# Fitting a helical minibinder to a methyltransferase

A phenylalanine on a target loop lies where the binder's first and third helices meet the surface, and both helices rest against it. The target is methylated-DNA--[protein]-cysteine S-methyltransferase from Oscillospiraceae.

Target sequence: MRKKETIESVRRFSTPFGEAWLGEQNGALSVLCLGEPPADLPQRETELSEGTVRWLHAYFDGARTPFPFPLLPQGTPFQQSIWRGLLEIPYGETRSYAWLAQRAGSPKAFRAAGDACRRNPIWIVIPCHRAIASSGALTGYAGGLAMKQALLALERGNG

Starting minibinder, 64 residues: ESEAERDERRRIRQLKRMARHQERAAKDNKAIRKELLKLLKEPHKITADELFEAFFEIIEKFLQ

In silico complex, binder last:
């Protein structure tokens, strides 16, 4: 029962891309995205939320440290498999959607892998900006291609 | 210094870092590089929102 409950608390914060928020559940990060949180959820400053905000600020300042908290992104088993694959892509590197689909056990499902990447609930921490088309083209990013380009350039410059 | 002032300074610093990296990544696109270098040389009288909009307007021209 409790494993199906949604976000328990939220934290708002500023990013270079504008205002963002994060949500946590059962001591794990479940959401991080631009915009405003649901108004009906309590705002709490926890060790996880404070540490996540610090981690993200450091990322934009060029740090490449690993994220130190548990993740609990909600999604289908296929989406979960794609997101685990994204977490394996090193900072400053990219992999194809086909590579992600193969790792998920569905080598022909590269379009669905792209869709799963666009549905990533944990911006930057699950690094969907590191997934590209097999041709090398930038395609299919939830925050827009300009954001994807900027994040990749940031990472390559600090590599 | 207020929390808002710290956030503003951090945003500006981080946007400028992204612009520097984008400029270096766009080596073969002289027009985009020129625009980014111009943005980076402007006086620090620009707000973080204005810097964000100018930066992303330049990138979107590149992606046409």
């Amino acid at each position: 029962m409790r494993k199906k409950e949604t976000i328990e608390s939220v934290r708002r914060f500023s990013t270079p891309f504008g205002e963002a928020w994060l949500g946590e559940q059962n001591g794990a990060l479940s959401v991080l995205c631009l915009g405003e949180p649901p108004a009906d959820l309590p705002q709490r400053e926890t060790e996880l939320s404070e540490g996540t905000v610090r981690w993200l600020h450091a990322y934009f300042d060029g740090a490449r440290t690993p994220f130190p908290f548990p993740l609990l992104p909600q999604g289908t088993p296929f989406q979960q498999s794609i997101w685990r694959g994204l977490l394996e892509i090193p900072y400053g590197e990219t992999r194809s959607y086909a590579w992600l689909a193969q790792r998920a056990g569905s080598p022909k499902a590269f379009r669905a892998a792209g869709d799963a990447c666009r549905r990533n609930p944990i911006w930057i921490v699950i690094p969907c900006h590191r997934a590209i088309a097999s041709s090398g083209a930038l395609t299919g990013y939830a925050g827009g291609l300009a954001m994807k380009q900027a994040l990749l350039a940031l990472e390559r410059g600090n590599g | 210094e207020s929390e808002a002032e710290r956030d503003e300074r951090r945003r500006i610093r981080q946007l400028k870092r992204m612009a520097r990296h984008q400029e270096r990544a766009a080596k073969d696109n002289k027009a985009i590089r020129k625009e980014l270098l111009k943005l980076l040389k402007e006086p620090h009288k620009i707000t973080a929102d204005e810097l964000f909009e100018a930066f992303f307007e330049i990138i979107e021209k590149f992606l046409q």

That phenylalanine is Phe17. Binder helix 1 runs past it and covers target Pro16, His57, Phe60 and Asp61, while helix 3 lies along the target helix bearing Ala146, Gln149 and Ala150. All structures and binding changes here are computed predictions, with nothing measured at the bench. Each trial makes substitutions in the baseline, the best binder so far.

## Along helix 1

Problem: Binder Ala25 only grazes target Ala153. What does Ala25→Lys do?

Solution: Predicted affinity decreases sharply. The lysine does pack against Ala153, but a long, charged side chain probably suits this small nonpolar spot poorly.

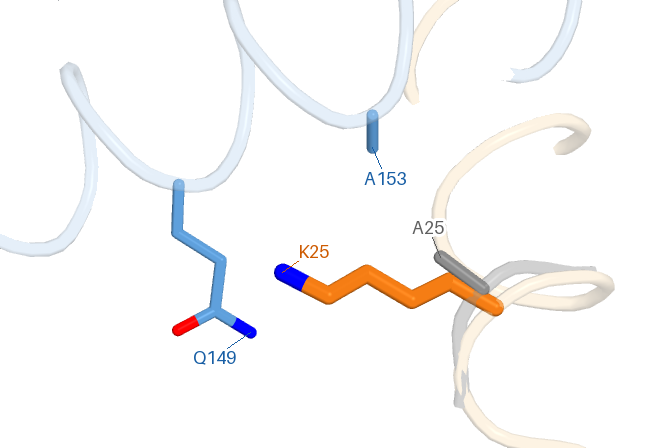
Ala25→Lys near target Gln149 and Ala153, with the old side chain gray, the new one orange and target residues blue. These views use one predicted model apiece and draw its polar contacts as dashes; the text follows the consensus of the predictions, so the two can differ.

Problem: One turn earlier, binder His21 rests on target Ala153, Leu154 and Gly157. How does His21→Ala fare?

Solution: It is predicted to boost binding and joins the baseline. Ala21 touches only Ala153, while binder Gln22 gains a hydrogen bond to target Gln149, and binder Ile59 and Phe62 now pack on that glutamine. Removing the ring may let the helices settle better.

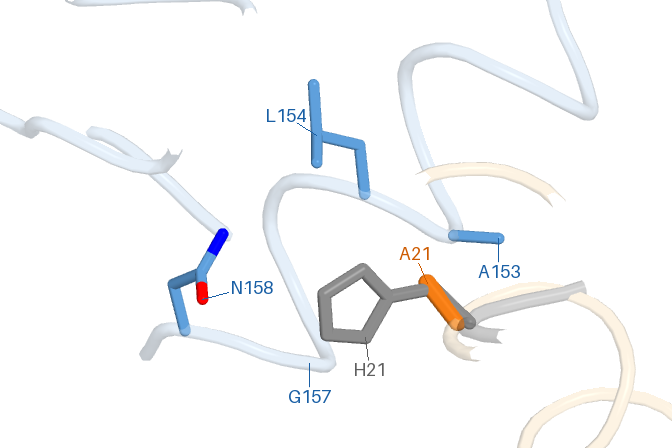
His21→Ala beside target Ala153, Leu154, Gly157 and Asn158.

Problem: Binder Asp7 just brushes target Ser14. What follows from Asp7→Ile?

Solution: The predicted effect is negative, so aspartate stays. Ile7 hardly reaches Ser14 either, and contacts elsewhere shift in both directions. The substitution may expose a greasy group with little to bury it against.

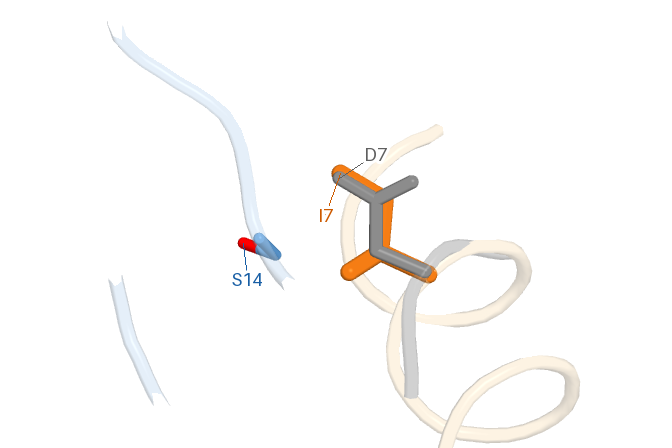
Asp7→Ile next to target Ser14.

Problem: Binder Arg11 packs on target Thr15 and Pro16 and hydrogen-bonds to their backbone, while binder Gln22 packs and hydrogen-bonds with target Gln149. What about Arg11→Glu with Gln22→Trp?

Solution: Predicted affinity is far lower, and the binder cannot be placed reliably. Glutamate cannot donate arginine's hydrogen bonds, and tryptophan is much bulkier than glutamine, so either could be responsible.

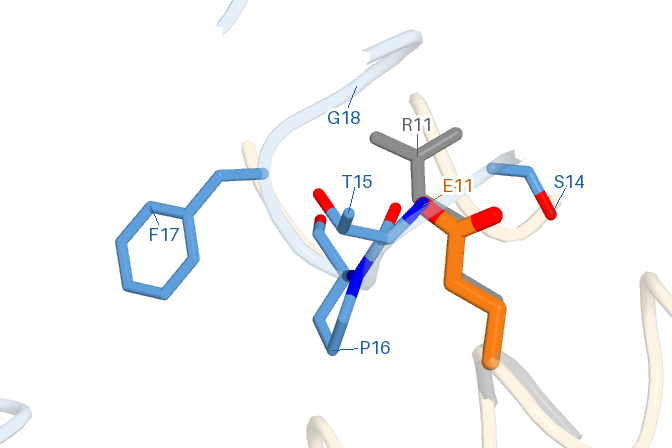
Arg11→Glu, overlaid on the baseline pose, by the target stretch from Ser14 to Gly18.

Problem: Binder Arg10 lies against target His57. How does Arg10→Tyr compare?

Solution: It is predicted to weaken binding greatly. Tyrosine only skims target Ser14, Thr15 and His57, suggesting that a rigid ring cannot follow the path of arginine's flexible chain.

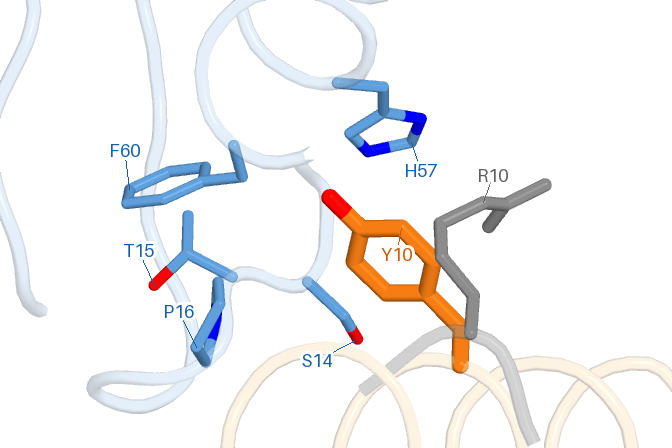
Arg10→Tyr near target Ser14, Thr15 and His57.

## Helix 3 alongside helix 1

Problem: Binder Arg10 contacts target His57, and Phe62 on binder helix 3 contacts target Gln149. What happens with Arg10→Lys and Phe62→Leu together?

Solution: Predicted affinity decreases steeply, leaving no dependable model of the complex. Charge and hydrophobicity are preserved, so shape may matter at one or both positions.

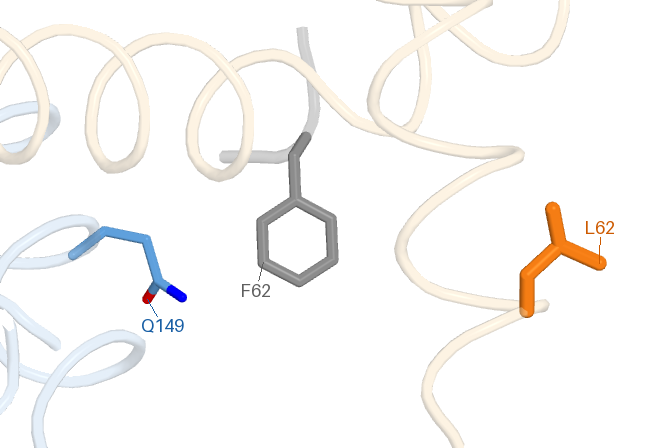
Phe62→Leu beside target Gln149, superimposed on the baseline pose.

Problem: Binder Ile59 sits against target Ala146, Gln149 and Ala150. Does the isomer swap Ile59→Leu matter?

Solution: Predicted binding is essentially unchanged, and the baseline keeps isoleucine. Leucine holds only Ala146, but new packing elsewhere, such as binder Phe56 on target Ala150, may compensate.

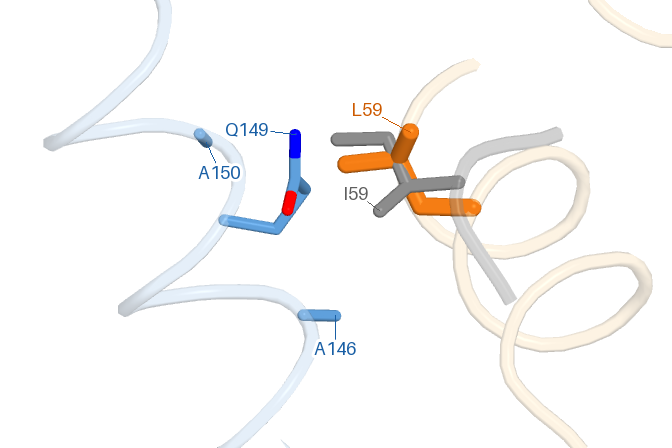
Ile59→Leu facing target Ala146, Gln149 and Ala150.

Problem: Binder Gln14 packs on target Pro16, Phe60 and Asp61, hydrogen-bonding to Asp61 and the His57 backbone. Binder Phe56 covers target Phe17, Ala146 and Met147. What comes of Gln14→His with Phe56→Met?

Solution: Predicted affinity increases, and both substitutions enter the baseline. His14 preserves glutamine's contacts and adds packing on His57, while Met56 keeps Phe17 and Ala146 but loses Met147. A ring that both packs and hydrogen-bonds plausibly suits this partly polar site, although the trial cannot divide the credit.

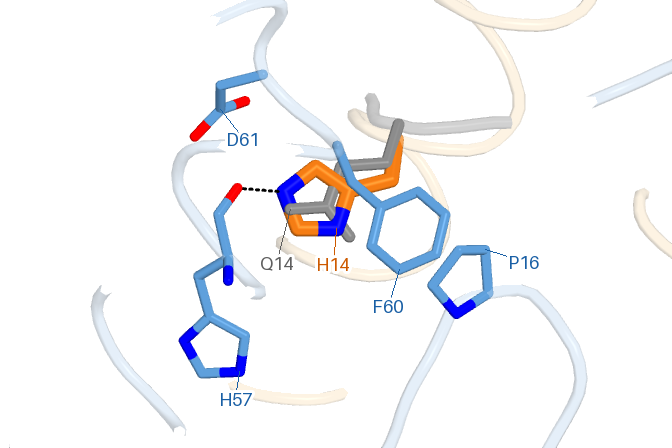
Gln14→His among target Pro16, His57, Phe60 and Asp61.

## Around the Phe17 loop and the neighboring helix

Problem: Binder Asp7 still only brushes target Ser14. What does Asp7→Ile do on this baseline?

Solution: The predicted effect is strongly negative, with no reliable placement of the binder. The direction matches the earlier trial, but so faint a contact does not explain the size.

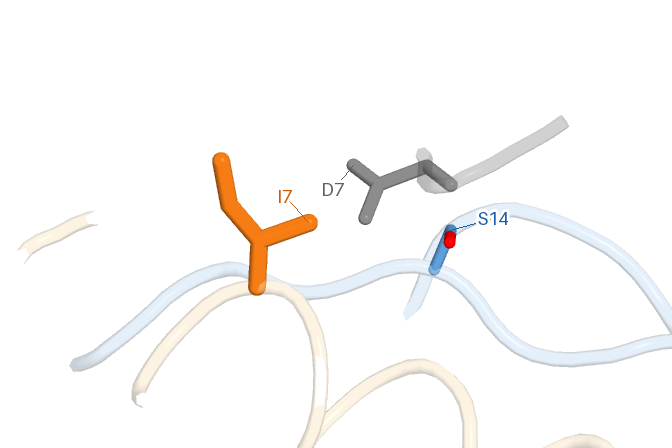
Asp7→Ile near target Ser14, laid over the baseline pose.

Problem: Binder Met18 nestles among target Pro16, Phe17, Phe60 and Leu154, and binder Leu63 meets target Leu145, Ala146 and Gln149. How do Met18→Leu and Leu63→Phe fare?

Solution: Together they are predicted to diminish binding greatly. The binder shifts, with Leu18 retaining just Pro16 and Phe17, and Phe63 just Gln149. Binder Gln22 and Ile59 also lose packing, so a local mismatch seems to spread across the interface.

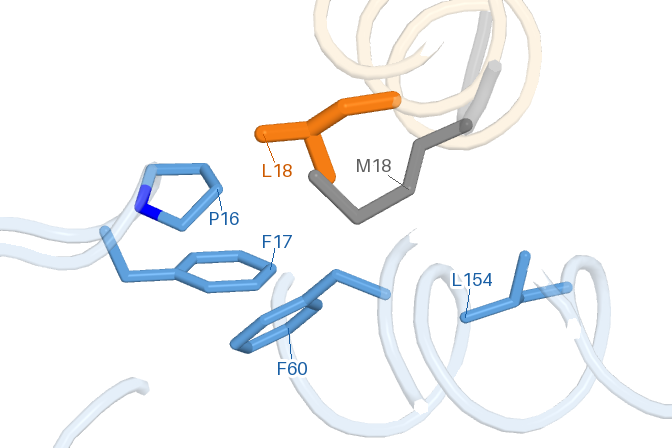
Met18→Leu among target Pro16, Phe17, Phe60 and Leu154.

Problem: Ser2, in a binder loop, has no lasting target contact, whereas binder Ile59 touches target Ala146, Gln149 and Ala150. What about Ser2→Thr with Ile59→Leu?

Solution: Predicted affinity stays about level, and neither is carried forward. Leu59 keeps Ala146 and Ala150, again suggesting that either isomer can cover this nonpolar patch.

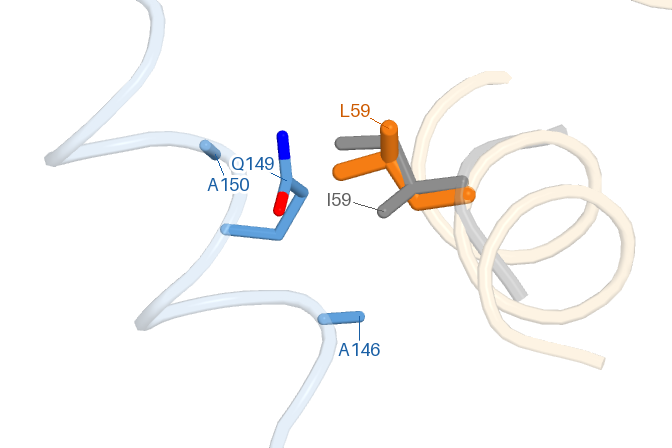
Ile59→Leu alongside target Ala146, Gln149 and Ala150.

Problem: Binder Met18 bridges target Pro16 and Phe17 to Phe60 and Leu154. What does Met18→Leu do alone?

Solution: Predicted affinity is much lower, and no trustworthy arrangement emerges. This substitution thus suffices for a large loss, probably because shorter, branched leucine lacks methionine's reach into the hydrophobic pocket.

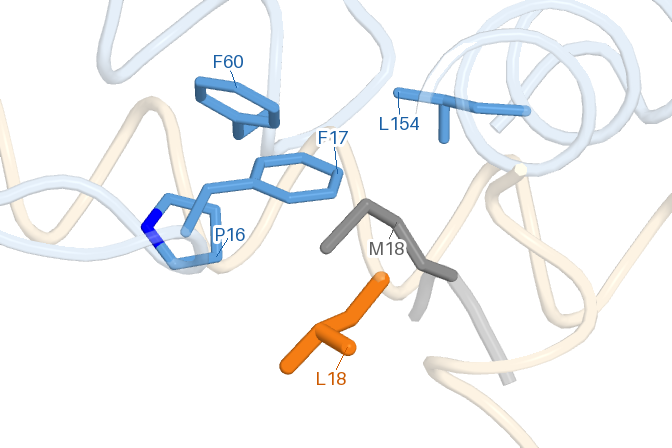
Met18→Leu on the baseline pose, with target Pro16, Phe17, Phe60 and Leu154.

Problem: Binder Met18 fills that pocket, while binder Ala25 lightly touches target Gln149 and Ala153. What if Met18→Leu comes with Ala25→Val?

Solution: The pair is predicted to weaken binding severely, and the binder's position becomes uncertain. Leucine alone could account for this, so the trial says little about valine.

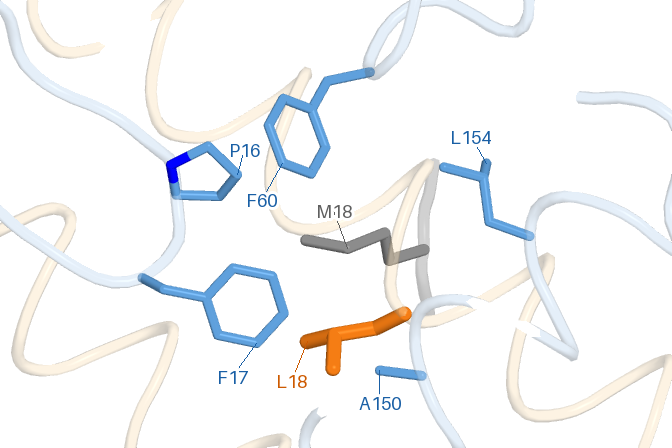
Met18→Leu overlaid on the baseline pose, near target Pro16, Phe17, Phe60, Ala150 and Leu154.

## Beyond the contact surface

Problem: Pro43, in a binder loop, makes no consistent contact with the target. What is the effect of Pro43→Ala?

Solution: Predicted affinity decreases drastically, and the complex is no longer modelled with confidence. Contacts do not explain this. Proline's restricted backbone may help the loop position helix 3.

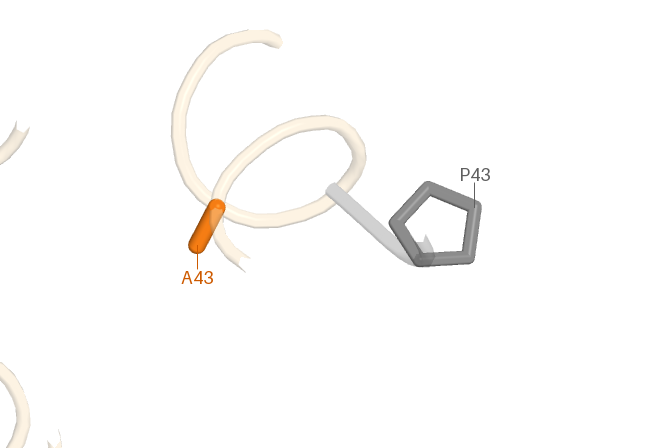
Pro43→Ala on the baseline pose, with no target residue close enough to draw.

Problem: Glu57, on binder helix 3, also lacks a steady partner on the target. What is the effect of Glu57→Ala?

Solution: The predicted effect is roughly neutral, and glutamate stays. Alanine does not engage the target either, and presumably both residues support the helix.

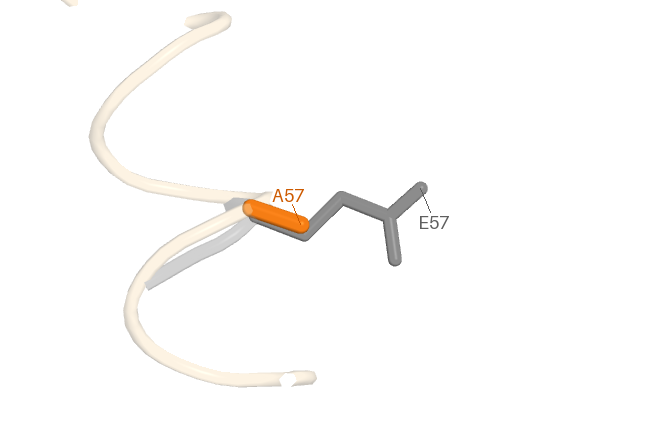
Glu57→Ala, with no target residue within drawing range.

## The flanks of the central pocket

Problem: Binder Arg11 hydrogen-bonds to the backbone of target Thr15 and Pro16, and binder Phe55 leans on target Ala150. What do Arg11→Phe and Phe55→Ile bring?

Solution: Predicted affinity is far lower. Phe11 packs on target Ser14, Thr15 and Pro16 without hydrogen bonds, and Ile55 loses steady contact. Binder Met18 trades target Pro16 and Phe60 for Ala150, and binder Met56 leaves target Phe17. Either substitution may be unsettling the center.

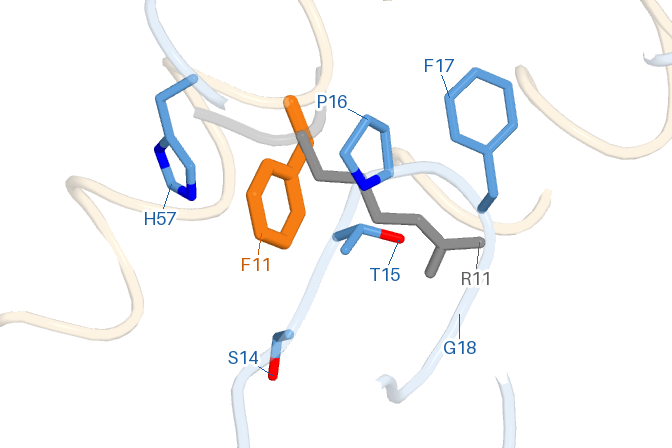
Arg11→Phe near target Ser14, Thr15, Pro16 and His57.

Problem: Binder Asp7 grazes target Ser14, and binder Phe52 presses against target Phe17. How does Asp7→Glu with Phe52→Tyr turn out?

Solution: The predicted effect is large and negative, with no credible binding orientation. Tyrosine's hydroxyl may be costly to bury beside Phe17, but position 7 has also proved sensitive.

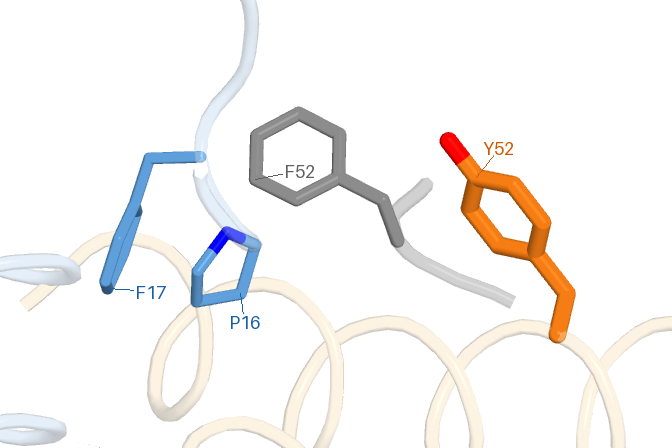
Phe52→Tyr by target Pro16 and Phe17, superimposed on the baseline pose.

Problem: Binder Arg10 rests on target His57, and binder Ala25 skims target Gln149 and Ala153. What follows from Arg10→Asn with Ala25→Ile?

Solution: They are predicted to diminish binding sharply, leaving the placement unresolved. Asparagine may be too short or isoleucine too bulky; the trial does not separate them.

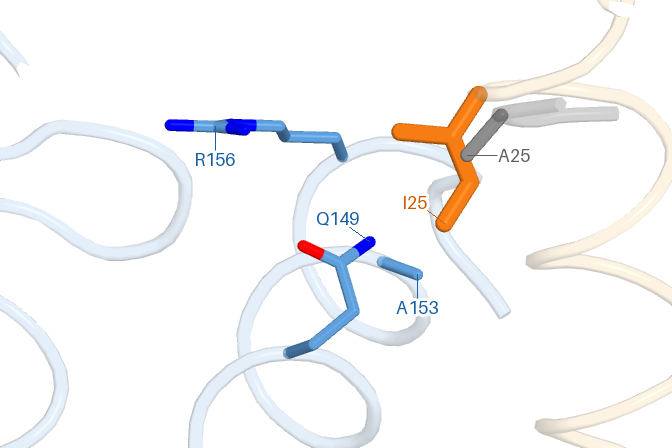
Ala25→Ile laid over the baseline pose, near target Gln149, Ala153 and Arg156.

Problem: Binder Ala25 offers only a methyl group to target Gln149 and Ala153. What does Ala25→Val do by itself?

Solution: Predicted affinity decreases greatly, and the binder has no dependable position. Together with the lysine result, this suggests little room for larger side chains. Valine's lower helix propensity may add to the cost.

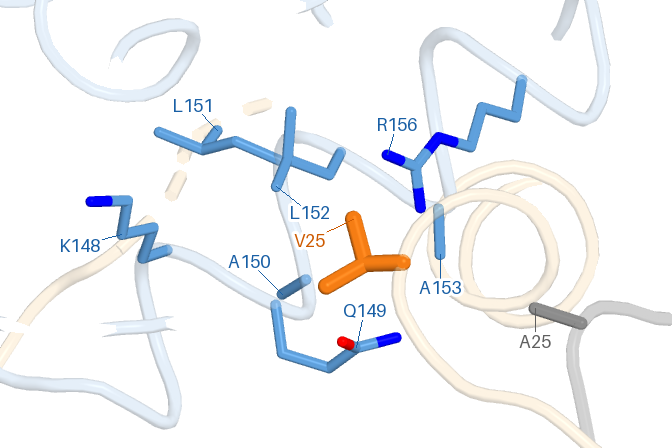
Ala25→Val on the baseline pose, beside target Gln149, Ala153 and Arg156.

## What this target wants

The best design carries Gln14→His, His21→Ala and Phe56→Met, and its predicted affinity is far higher than that of the starting design.

Final sequence: ESEAERDERRRIRHLKRMARAQERAAKDNKAIRKELLKLLKEPHKITADELFEAFMEIIEKFLQ

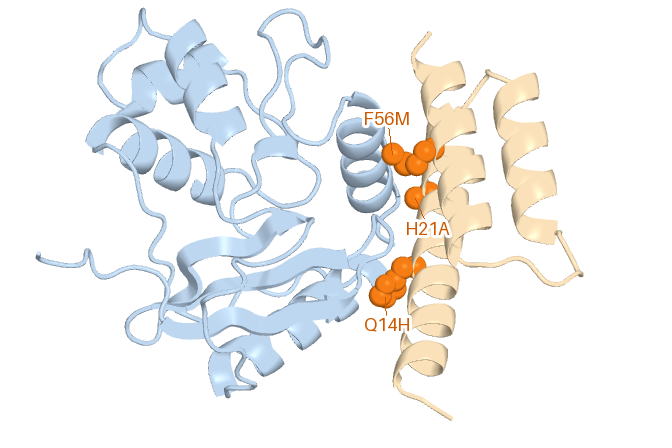
The final complex, with the target pale blue, the binder pale orange and side chains that differ from the start as orange spheres.

The predictions favor a hydrophobic center around target Pro16 and Phe17. Binder Met18 supplies a long, flexible chain that also reaches target Phe60 and Leu154, while binder Phe52 and Met56 cover Phe17. Binder Phe55, Ile59, Phe62 and Leu63 extend the nonpolar packing along the neighboring target helix, with leucine tolerated at 59.

On binder helix 1, they favor Arg10 against target His57 and Arg11 donating hydrogen bonds to the target loop's backbone. Binder Arg13, His14 and Arg17 engage target Asp61 through a salt bridge and hydrogen bonds. The predicted benefit of His14 and Met56 is established only for the pair.

Opposite target Ala153, the predictions favor small side chains, with alanine at binder positions 21 and 25. They argue against leucine at 18, tyrosine at 10, isoleucine at 7, added bulk at 25, and alanine in place of Pro43, even though that proline has no steady contact with the target.